# Fitting an antibody to a basic patch on glutathione peroxidase

How can a binder cover a greasy surface that is bordered by positive charge? That was the problem posed by this site on glutathione peroxidase from Pseudomonadota. Its strands offered valine, isoleucine and methionine, which prefer burial, while its loops carried lysines and arginines, which need water or polar partners.

The target sequence: MNDITQLPPFPDRLSVDPRSPYYNAAVLEHDVGIKLDNKERINVEEYCISEGWIKVAAGKARDRKGNPMTIKVKGKVEPFYR

The starting antibody Fv, heavy and light variable domains: VH: EVQLQQSGAELVRAGSSVKMSCKASGYSFTDYDMNWVKQRPGQGLEWIGYIDPEDDDIKYNEKFKGKTTLTVDKSSSTAYMQLRSLTSEDSAVYFCARNLDEDHTQELDYWGQGTTLTVSS VL: DIQMTQTTSSLSASLGDRVTISCRASQDISLLLNWYQQKPDGTVKLLIYYNDISLSGVPSRFSGSGSGTDYSLTISNLEQEDIATYFCQQSYKDSSTFGGGTKLEIK

Folding the sequences together gives this model.
């Protein structure tokens, strides 16, 4: 589609994992950045604006379901397009 | 308010076992891992392991496997640590501390007051 | 295991000073570095996690910084209550490890 007109609005919750119900390919085909408390954060795997958190990768550890372990970091979440 | 209240100081003989407790209040006990940390005078802090109170899943630091048994009692919101075959090397202050959130990384936001263990020969 | 090194074991400073406590990891720990305060009475509190995220109620004069293997805790405008030992801790691997601690005294 013509992307010079509009970028998709950010959902309240977004995950980079294609298996997640919060995966959104239309948003993720763009270069997405995340700020937490006005500071850009890297390695973000999921966010939720209304609950006020991001999940960042916790090294190479895996949970009991085989998913990468993450750490939840609380704060004001602001996604943006670069 | 979150509180972790630990059992009192112990003086025990070498070769015996001890079981200390950590009673949690002010939060949903089963939602957070409980960790244990050892502090010897002049030797800093050593992470012992955690137990997930929801399903009794346990992770031990390899150094403490065989020495330590972690358990919980959900009905009393109490975590326990048993140390066996005690030696003078086990004399230390032992803390319980909970994870910051439901993940299994060890950001330990609330700590008990510590239980001092003295092992006599 | 990941070795955490705090080369300064003891530090003395004046009220109102700014001090920096260093912590080095034996490998890249990707910002999974936490700071703890242990008061002289033995009580322990988490101050900062994930390198630079402060817990609620931690005074703004405490700040964390660093990346890769090198991390720092900075305390500005030192107050009497800041007399404590400060430990870094990596939570990058399942078996976390602590630095040896830096004891802060105010002269």
């Amino acid at each position: 589609m013509n992307d010079i007109t509009q970028l998709p609005p950010f959902p309240d919750r977004l995950s980079v994992d294609p298996r997640s119900p919060y995966y959104n390919a239309a948003v993720l085909e763009h270069d997405v950045g995340i700020k937490l408390d006005n500071k850009e954060r890297i390695n973000v795997e999921e966010y939720c604006i209304s609950e006020g958190w991001i999940k960042v990768a916790a090294g190479k550890a895996r949970d009991r379901k085989g998913n990468p372990m993450t750490i939840k970091v609380k704060g004001k979440v602001e996604p943006f397009y670069r | 308010e979150v509180q972790l209240q630990q059992s009192g100081a112990e003086l025990v003989r070498a070769g015996s076992s001890v079981k200390m407790s950590c009673k949690a209040s002010g939060y949903s006990f089963t939602d957070y891992d409980m960790n244990w940390v050892k502090q010897r005078p002049g030797q800093g802090l050593e992470w012992i392991g955690y137990i997930d109170p929801e399903d009794d899943d346990i992770k031990y630091n390899e150094k403490f496997k065989g020495k330590t048994t972690l358990t919980v009692d959900k009905s009393s919101s109490t975590a326990y640590m048993q140390l066996r075959s005690l030696t003078s090397e086990d004399s230390a202050v032992y803390f319980c501390a909970r994870n910051l959130d439901e993940d299994h990384t060890q950001e330990l936001d609330y700590w008990g007051q510590g239980t001092t263990l003295t092992v006599s020969s | 295991d990941i070795q955490m090194t705090q080369t300064t074991s003891s530090l003395s400073a004046s009220l109102g000073d700014r001090v920096t406590i260093s912590c080095r990891a034996s490998q890249d720990i990707s910002l999974l570095l936490n700071w703890y305060q242990q008061k002289p009475d033995g009580t322990v509190k988490l101050l900062i996690y994930y390198n630079d995220i402060s817990l609620s109620g931690v005074p703004s004069r405490f700040s964390g910084s660093g990346s890769g293997t090198d991390y720092s805790l900075t305390i500005s405008n030192l107050e009497q209550e800041d007399i404590a030992t400060y430990f870094c801790q990596q939570s990058y691997k399942d078996s976390s490890t602590f630095g040896g601690g830096t004891k802060l005294e105010i002269k």

Residues were numbered sequentially along each chain. Every structure and every effect on binding described here was predicted by computation, and none was measured.

## 1. Heavy Thr105Val

Once heavy Thr105Val was made, the binder was predicted to grip about as tightly as the starting design. In CDR-H3, threonine had grazed target Ile71, and valine merely grazed target Arg64. Heavy Asp57 lost its salt bridge to that arginine, with no evident net cost. We kept the starting design.

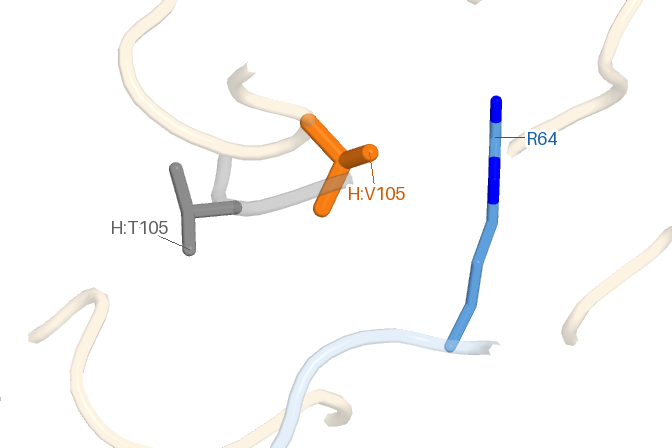
Heavy Thr105Val near target Arg64, with the old binder overlaid on the new pose, the old side chain gray, the new orange and the target blue. These views use one predicted model apiece and draw its polar contacts as dashes; some don't hold up in repeat predictions, and the text doesn't count them.

## 2. Heavy Asp101Asn, light Ser30Asp and Ser96Thr

When we introduced heavy Asp101Asn with light Ser30Asp and Ser96Thr, we saw tighter predicted binding. Heavy Asn101 kept the hydrogen bond to the backbone of target Lys72 and now also lay against that residue. Light Asp30 bonded to the backbone of target Gly59, where serine had made no lasting contact, while light position 96 stayed out of contact. Heavy Asp55 also gained a salt bridge to target Lys65. No single mutation could be credited, and all three went forward.

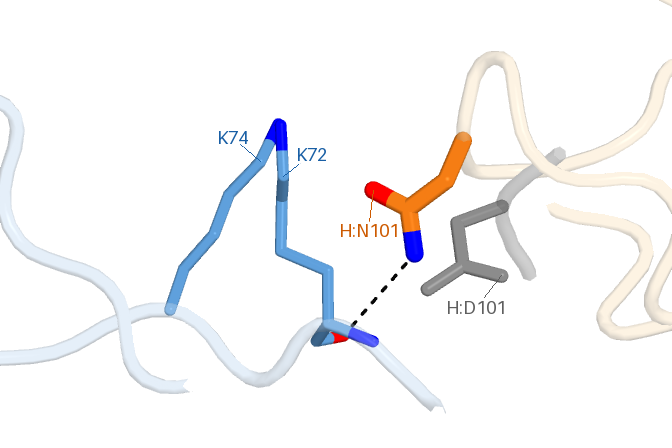
Heavy Asp101Asn beside target Lys72 and Lys74.

## 3. Heavy His104Gly

Given heavy His104Gly, the binder was expected to bind better than the best design so far. Histidine had brushed target Asp63, Arg64 and Lys65, whereas glycine brushed target Met69 and Thr70. The heavy Asp55 salt bridge disappeared, but heavy Thr105 formed a backbone-to-backbone hydrogen bond with target Thr70. Shedding the side chain probably let CDR-H3 settle against the strand. We kept the glycine.

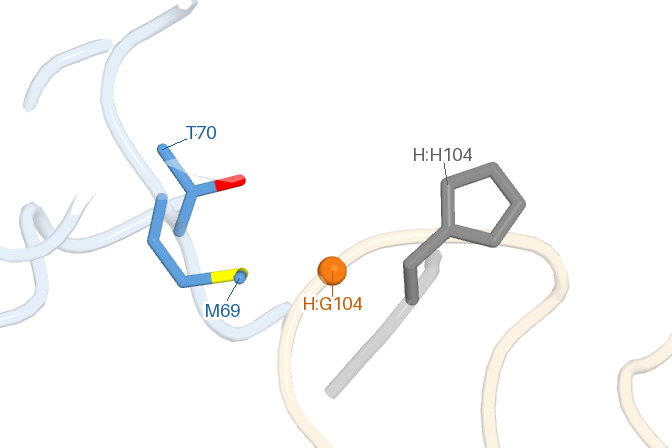
Heavy His104Gly near target Met69 and Thr70, with the old binder overlaid on the new pose.

## 4. Heavy Gly104Phe

With heavy Gly104Phe in place, the binder underperformed the best design so far in predicted binding. The ring rested against target Asp63 and Arg64, and further contacts appeared elsewhere, but the backbone bond to target Thr70 was lost. Glycine had now beaten two bulky residues, which suggested that this position needed smallness or flexibility.

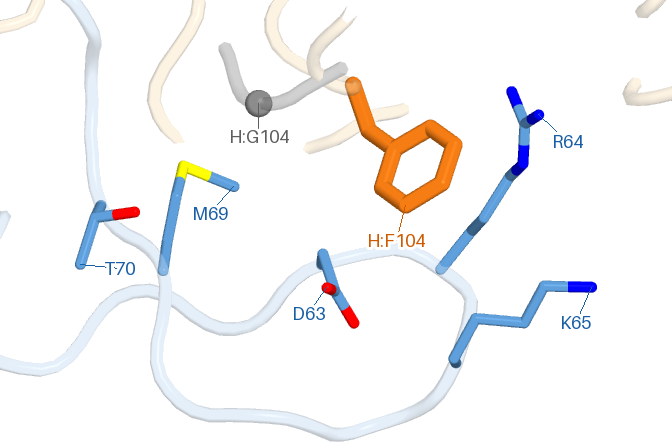
Heavy Gly104Phe with target Asp63, Arg64, Lys65, Met69 and Thr70.

## 5. Light Tyr49Leu

Once light Tyr49Leu was made, the modelled grip was far looser than that of the best design so far. This framework tyrosine had leaned on target Val73 and hydrogen-bonded to the backbone of target Lys74. Leucine offered neither ring nor hydroxyl, a plausible cause, although the variant could not be placed reliably on the target.

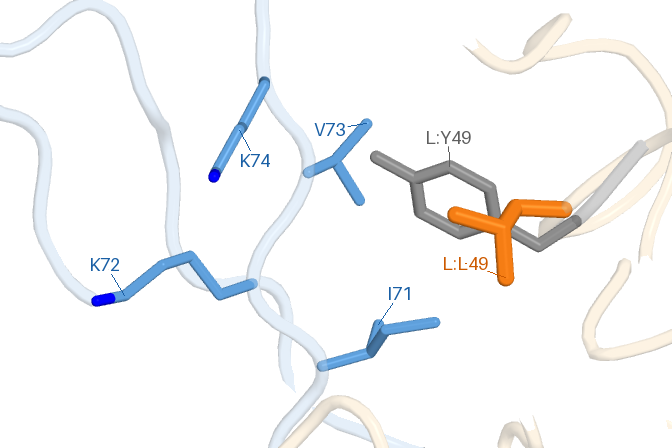
Light Tyr49Leu overlaid on the earlier pose, near target Val73 and Lys74.

## 6. Heavy Thr105Val, Glu107Met and Leu108Phe

Introducing heavy Thr105Val, Glu107Met and Leu108Phe gave us much looser predicted binding. Valine touched target Met69 and Ile71 but lacked the backbone bond to target Thr70. Methionine met target Ile71, as glutamate had, and heavy position 108 still made no lasting contact. Heavy Tyr50 also lost its hydrogen bond to target Arg64. The greasier loop may have sat differently, but the blame could not be divided.

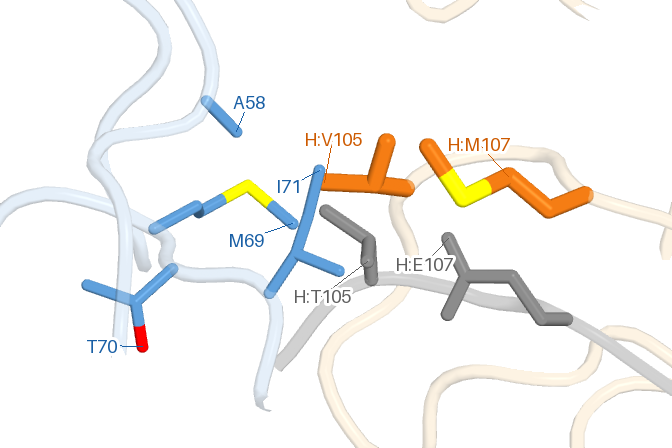
Heavy Thr105Val and Glu107Met with target Ala58, Met69, Thr70 and Ile71.

## 7. Light Asp30Glu, Tyr50Phe and Tyr92Asn

Given light Asp30Glu, Tyr50Phe and Tyr92Asn, the binder was predicted to bind far worse. Glutamate engaged target Gly59, but asparagine gave up the tyrosine's packing there, and phenylalanine lost target Val73. Both hydrogen bonds from CDR-H3 to the target backbone at Thr70 and Lys72 also vanished, so together these light-chain mutations appeared to unsettle the heavy chain too.

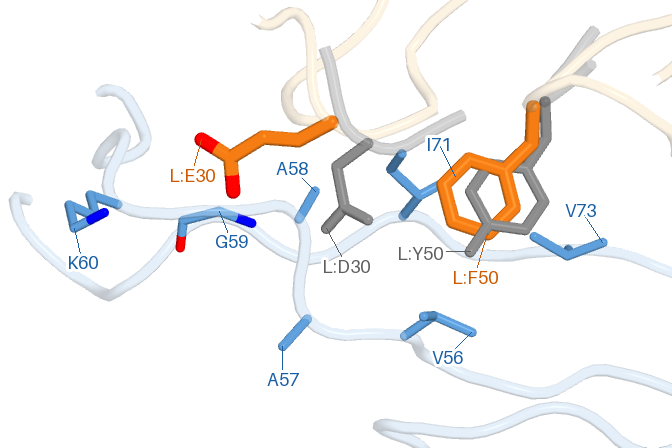
Light Tyr50Phe and Asp30Glu with target Val56, Gly59, Ile71 and Val73.

## 8. Heavy Asp109Gly

With heavy Asp109Gly in place, the binder outperformed the best design so far in computed binding. Neither residue made lasting contact with the target, yet the pose shifted. The backbone of heavy Gly104 now bonded to target Arg64, while light Asp30 pressed against target Gly59 and bonded to the backbone of target Lys60.

In exchange, heavy Asp52 and Asp57 lost their salt bridges to target Arg64, and the bond to target Thr70 went too, so none of these was indispensable. Glycine perhaps acted indirectly by letting CDR-H3 rearrange. We carried it forward.

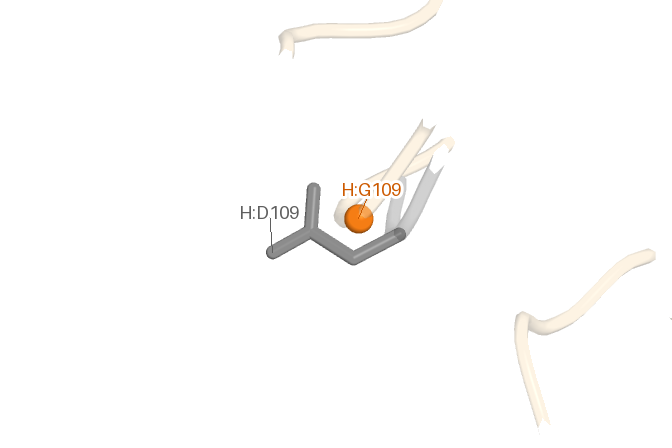
Heavy Asp109Gly, with no target residue near enough to be drawn.

## 9. Light Tyr50Met

Once light Tyr50Met was made, the binder was predicted to hold far more loosely than the best design so far. Tyrosine had spanned target Val56, Ile71 and Val73, and methionine reached only the first two. Heavy Asp57 regained its salt bridge to target Arg64, but heavy Gly104 lost its bond there. A flexible chain seemed a poor substitute for a broad ring on this hydrophobic patch.

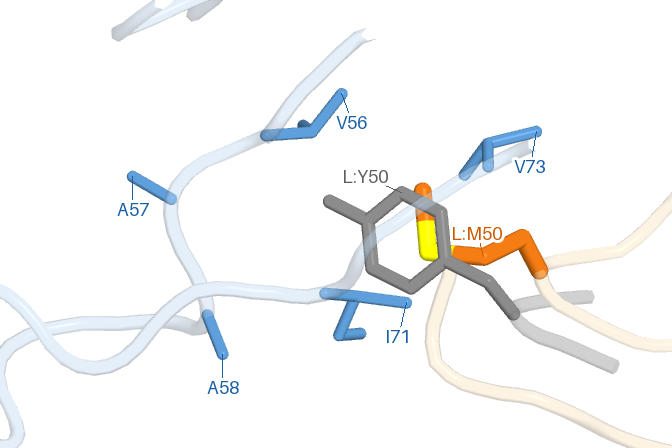
Light Tyr50Met facing target Val56, Ile71 and Val73.

## 10. Heavy Asp33Tyr, light Asp30Ser and Asp52Asn

When we introduced heavy Asp33Tyr with light Asp30Ser and Asp52Asn, computed binding became much looser. Heavy Asp33 had paired with target Arg64, light Asp52 had paired with target Lys39 and Arg41, and light Asp30 had held target Gly59 and Lys60. No trustworthy pose emerged, but removing three carboxylates plausibly weakened the attraction to this basic site.

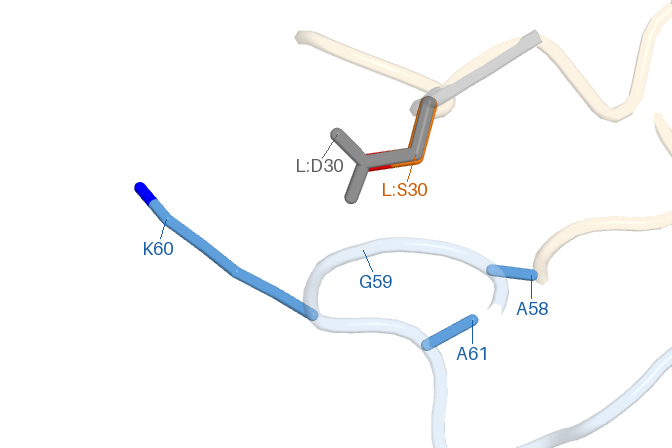
Light Asp30Ser overlaid on the earlier pose, near target Gly59 and Lys60.

## 11. Light Tyr92Phe

Given light Tyr92Phe, the binder was expected to bind worse. Tyrosine had lain against target Lys60 and Ala61, whereas phenylalanine sat on target Gly59. Light Asp30 lost its hold on that loop, and heavy Gly104 its bond to target Arg64, although the salt bridges from heavy Asp52 and Asp57 returned. The hydroxyl may have helped position the ring.

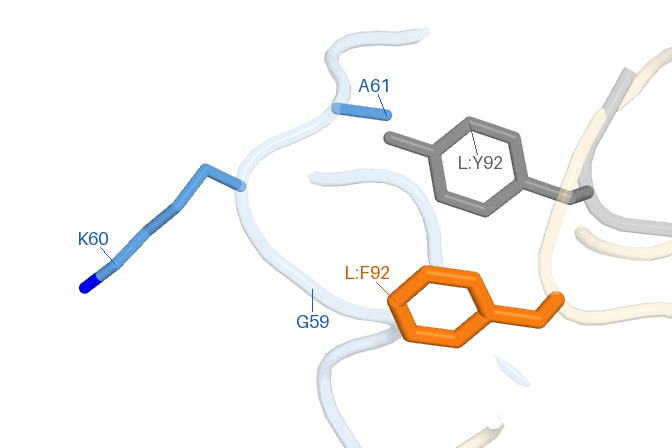
Light Tyr92Phe beside target Gly59, Lys60 and Ala61.

## 12. Heavy Asn99Asp

With heavy Asn99Asp in place, predicted binding fell short of the best design so far. Asparagine had only skimmed target Arg64, and aspartate, despite its charge, found no lasting partner on the target. Contacts with target Ile71 grew, but light Tyr49 lost its bond to target Lys74 and light Tyr50 left target Val73. An unpaired charge may have disturbed the fit.

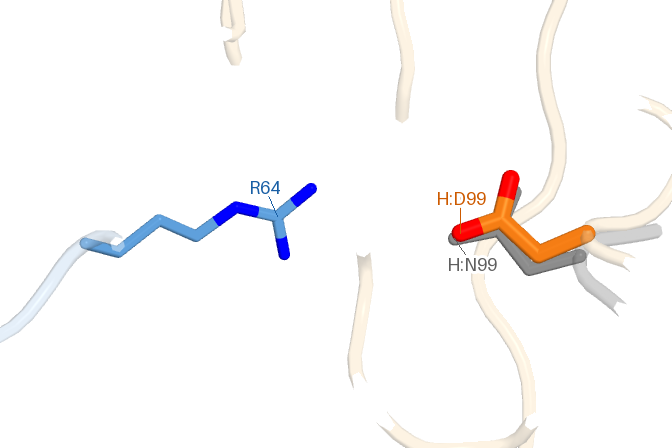
Heavy Asn99Asp near target Arg64.

## 13. Light Asp30Gly, Tyr49Trp and Ser91Glu

Once light Asp30Gly, Tyr49Trp and Ser91Glu were made, the predicted grip was far looser. These mutations removed the side chain holding target Gly59 and Lys60, enlarged the ring on target Val73, and put a charge where serine had grazed target Met69. Any of them could have hurt, and without a dependable pose we could not say which.

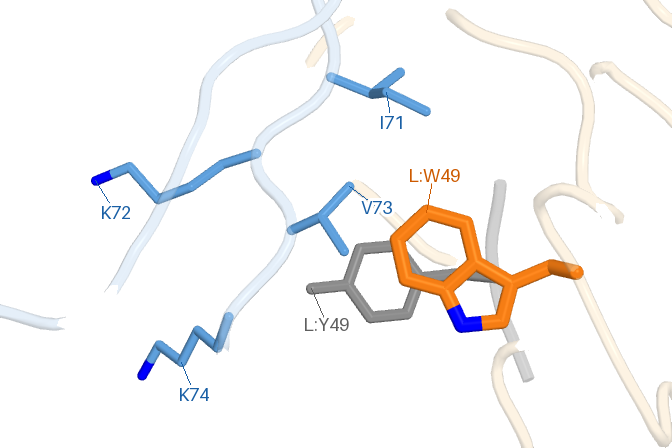
Light Tyr49Trp with target Ile71, Lys72, Val73 and Lys74.

## 14. Heavy Glu107Gln, light Tyr49Phe and Tyr50Gln

Introducing heavy Glu107Gln with light Tyr49Phe and Tyr50Gln gave us far looser modelled binding. The glutamate had only brushed target Ile71, so the tyrosines were the likelier suspects. Phenylalanine had no hydroxyl for the backbone of target Lys74, and glutamine had no ring for the hydrophobic patch. The pose was too uncertain to confirm this.

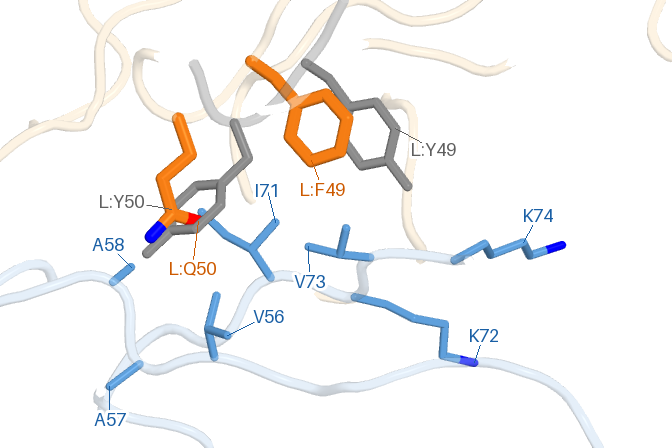
Light Tyr50Gln and Tyr49Phe with target Val56, Ile71, Val73 and Lys74.

## 15. Heavy Tyr50Asp

Given heavy Tyr50Asp, the binder was predicted to bind far worse. This CDR-H2 tyrosine had both packed against target Arg64 and hydrogen-bonded to it. Aspartate made a salt bridge instead, while heavy Gly104 and light Asp30 lost their hydrogen bonds. With acidic partners already present, the arginine probably gained more from a ring than from another charge.

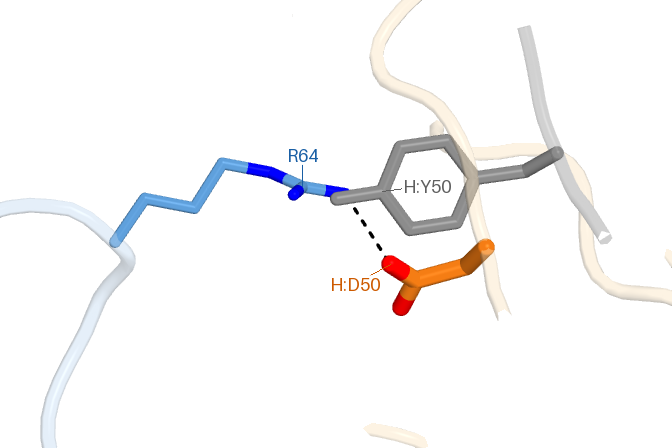
Heavy Tyr50Asp beside target Arg64.

## 16. Light Ile53Leu

With light Ile53Leu in place, the binder fell far behind the best design so far in predicted binding. Both isomers touched target Val73, but light Tyr50 moved off that valine toward target Ala57 and Ala58, and light Tyr49 lost its bond to target Lys74. Isoleucine's branching may have supported these neighbours, though the contacts only partly explained so large a loss.

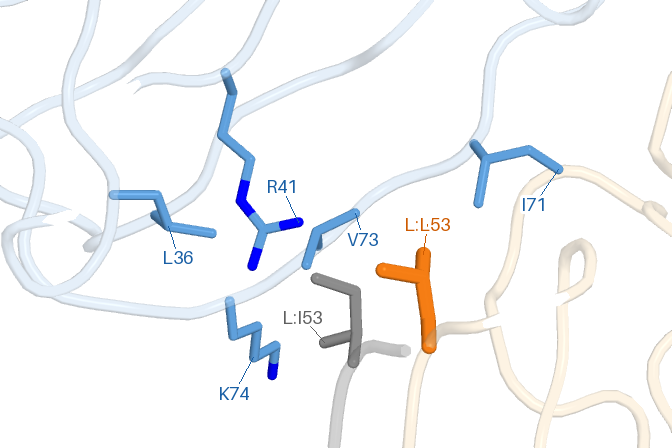
Light Ile53Leu among target Leu36, Arg41, Ile71, Val73 and Lys74.

## 17. Light Asp52Asn

Once light Asp52Asn was made, the binder was expected to grip far more loosely. Aspartate had formed salt bridges with target Lys39 and Arg41, whereas the neutral amide only grazed the arginine. Light Tyr49 and Tyr50 also lost their respective holds on target Lys74 and Val73. Since the shape hardly changed, the missing charge was the likely cause.

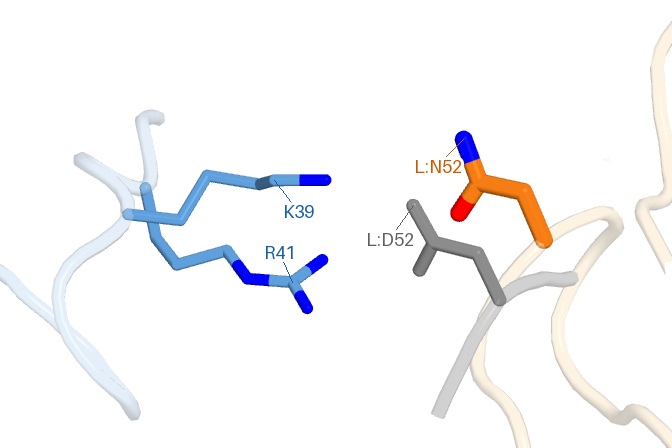
Light Asp52Asn facing target Lys39 and Arg41.

## What this target wanted from a binder

Design 8 was the best overall, carrying heavy Asp101Asn, His104Gly and Asp109Gly with light Ser30Asp and Ser96Thr. It was predicted to bind far better than the starting design, and its interface was modelled with moderate confidence.

Its sequence: VH: EVQLQQSGAELVRAGSSVKMSCKASGYSFTDYDMNWVKQRPGQGLEWIGYIDPEDDDIKYNEKFKGKTTLTVDKSSSTAYMQLRSLTSEDSAVYFCARNLNEDGTQELGYWGQGTTLTVSS VL: DIQMTQTTSSLSASLGDRVTISCRASQDIDLLLNWYQQKPDGTVKLLIYYNDISLSGVPSRFSGSGSGTDYSLTISNLEQEDIATYFCQQSYKDSTTFGGGTKLEIK

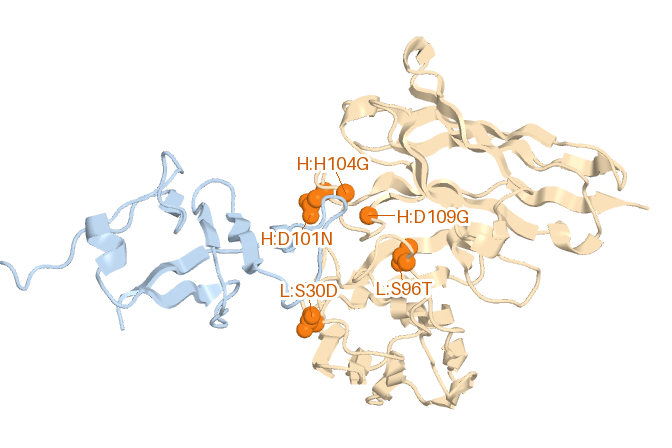
The final complex, with the target pale blue, the binder pale orange and the side chains that differ from the start as orange spheres.

The predictions favored tyrosines at light 49 and 50 and isoleucine at light 53, together covering target Val56, Ile71 and Val73 and bonding to the backbone of target Lys74. They favored acids with definite partners: light Asp52 for target Lys39 and Arg41, and, though neither was tested alone, heavy Asp33 and light Asp94 for target Arg64. That arginine also suited the ring of heavy Tyr50.

Light Tyr92 was preferred against target Lys60 and Ala61. Light Asp30 and heavy Asn101, which arrived together, supplied polar groups for the target backbone, and glycines at heavy 104 and 109 apparently helped CDR-H3 settle.

The predictions disfavored bulk at heavy 104, an unpaired acid at heavy 99, neutralizing light Asp52 and replacing the interface tyrosines. Even removing a hydroxyl at light 92 or moving a methyl branch at light 53 weakened computed binding.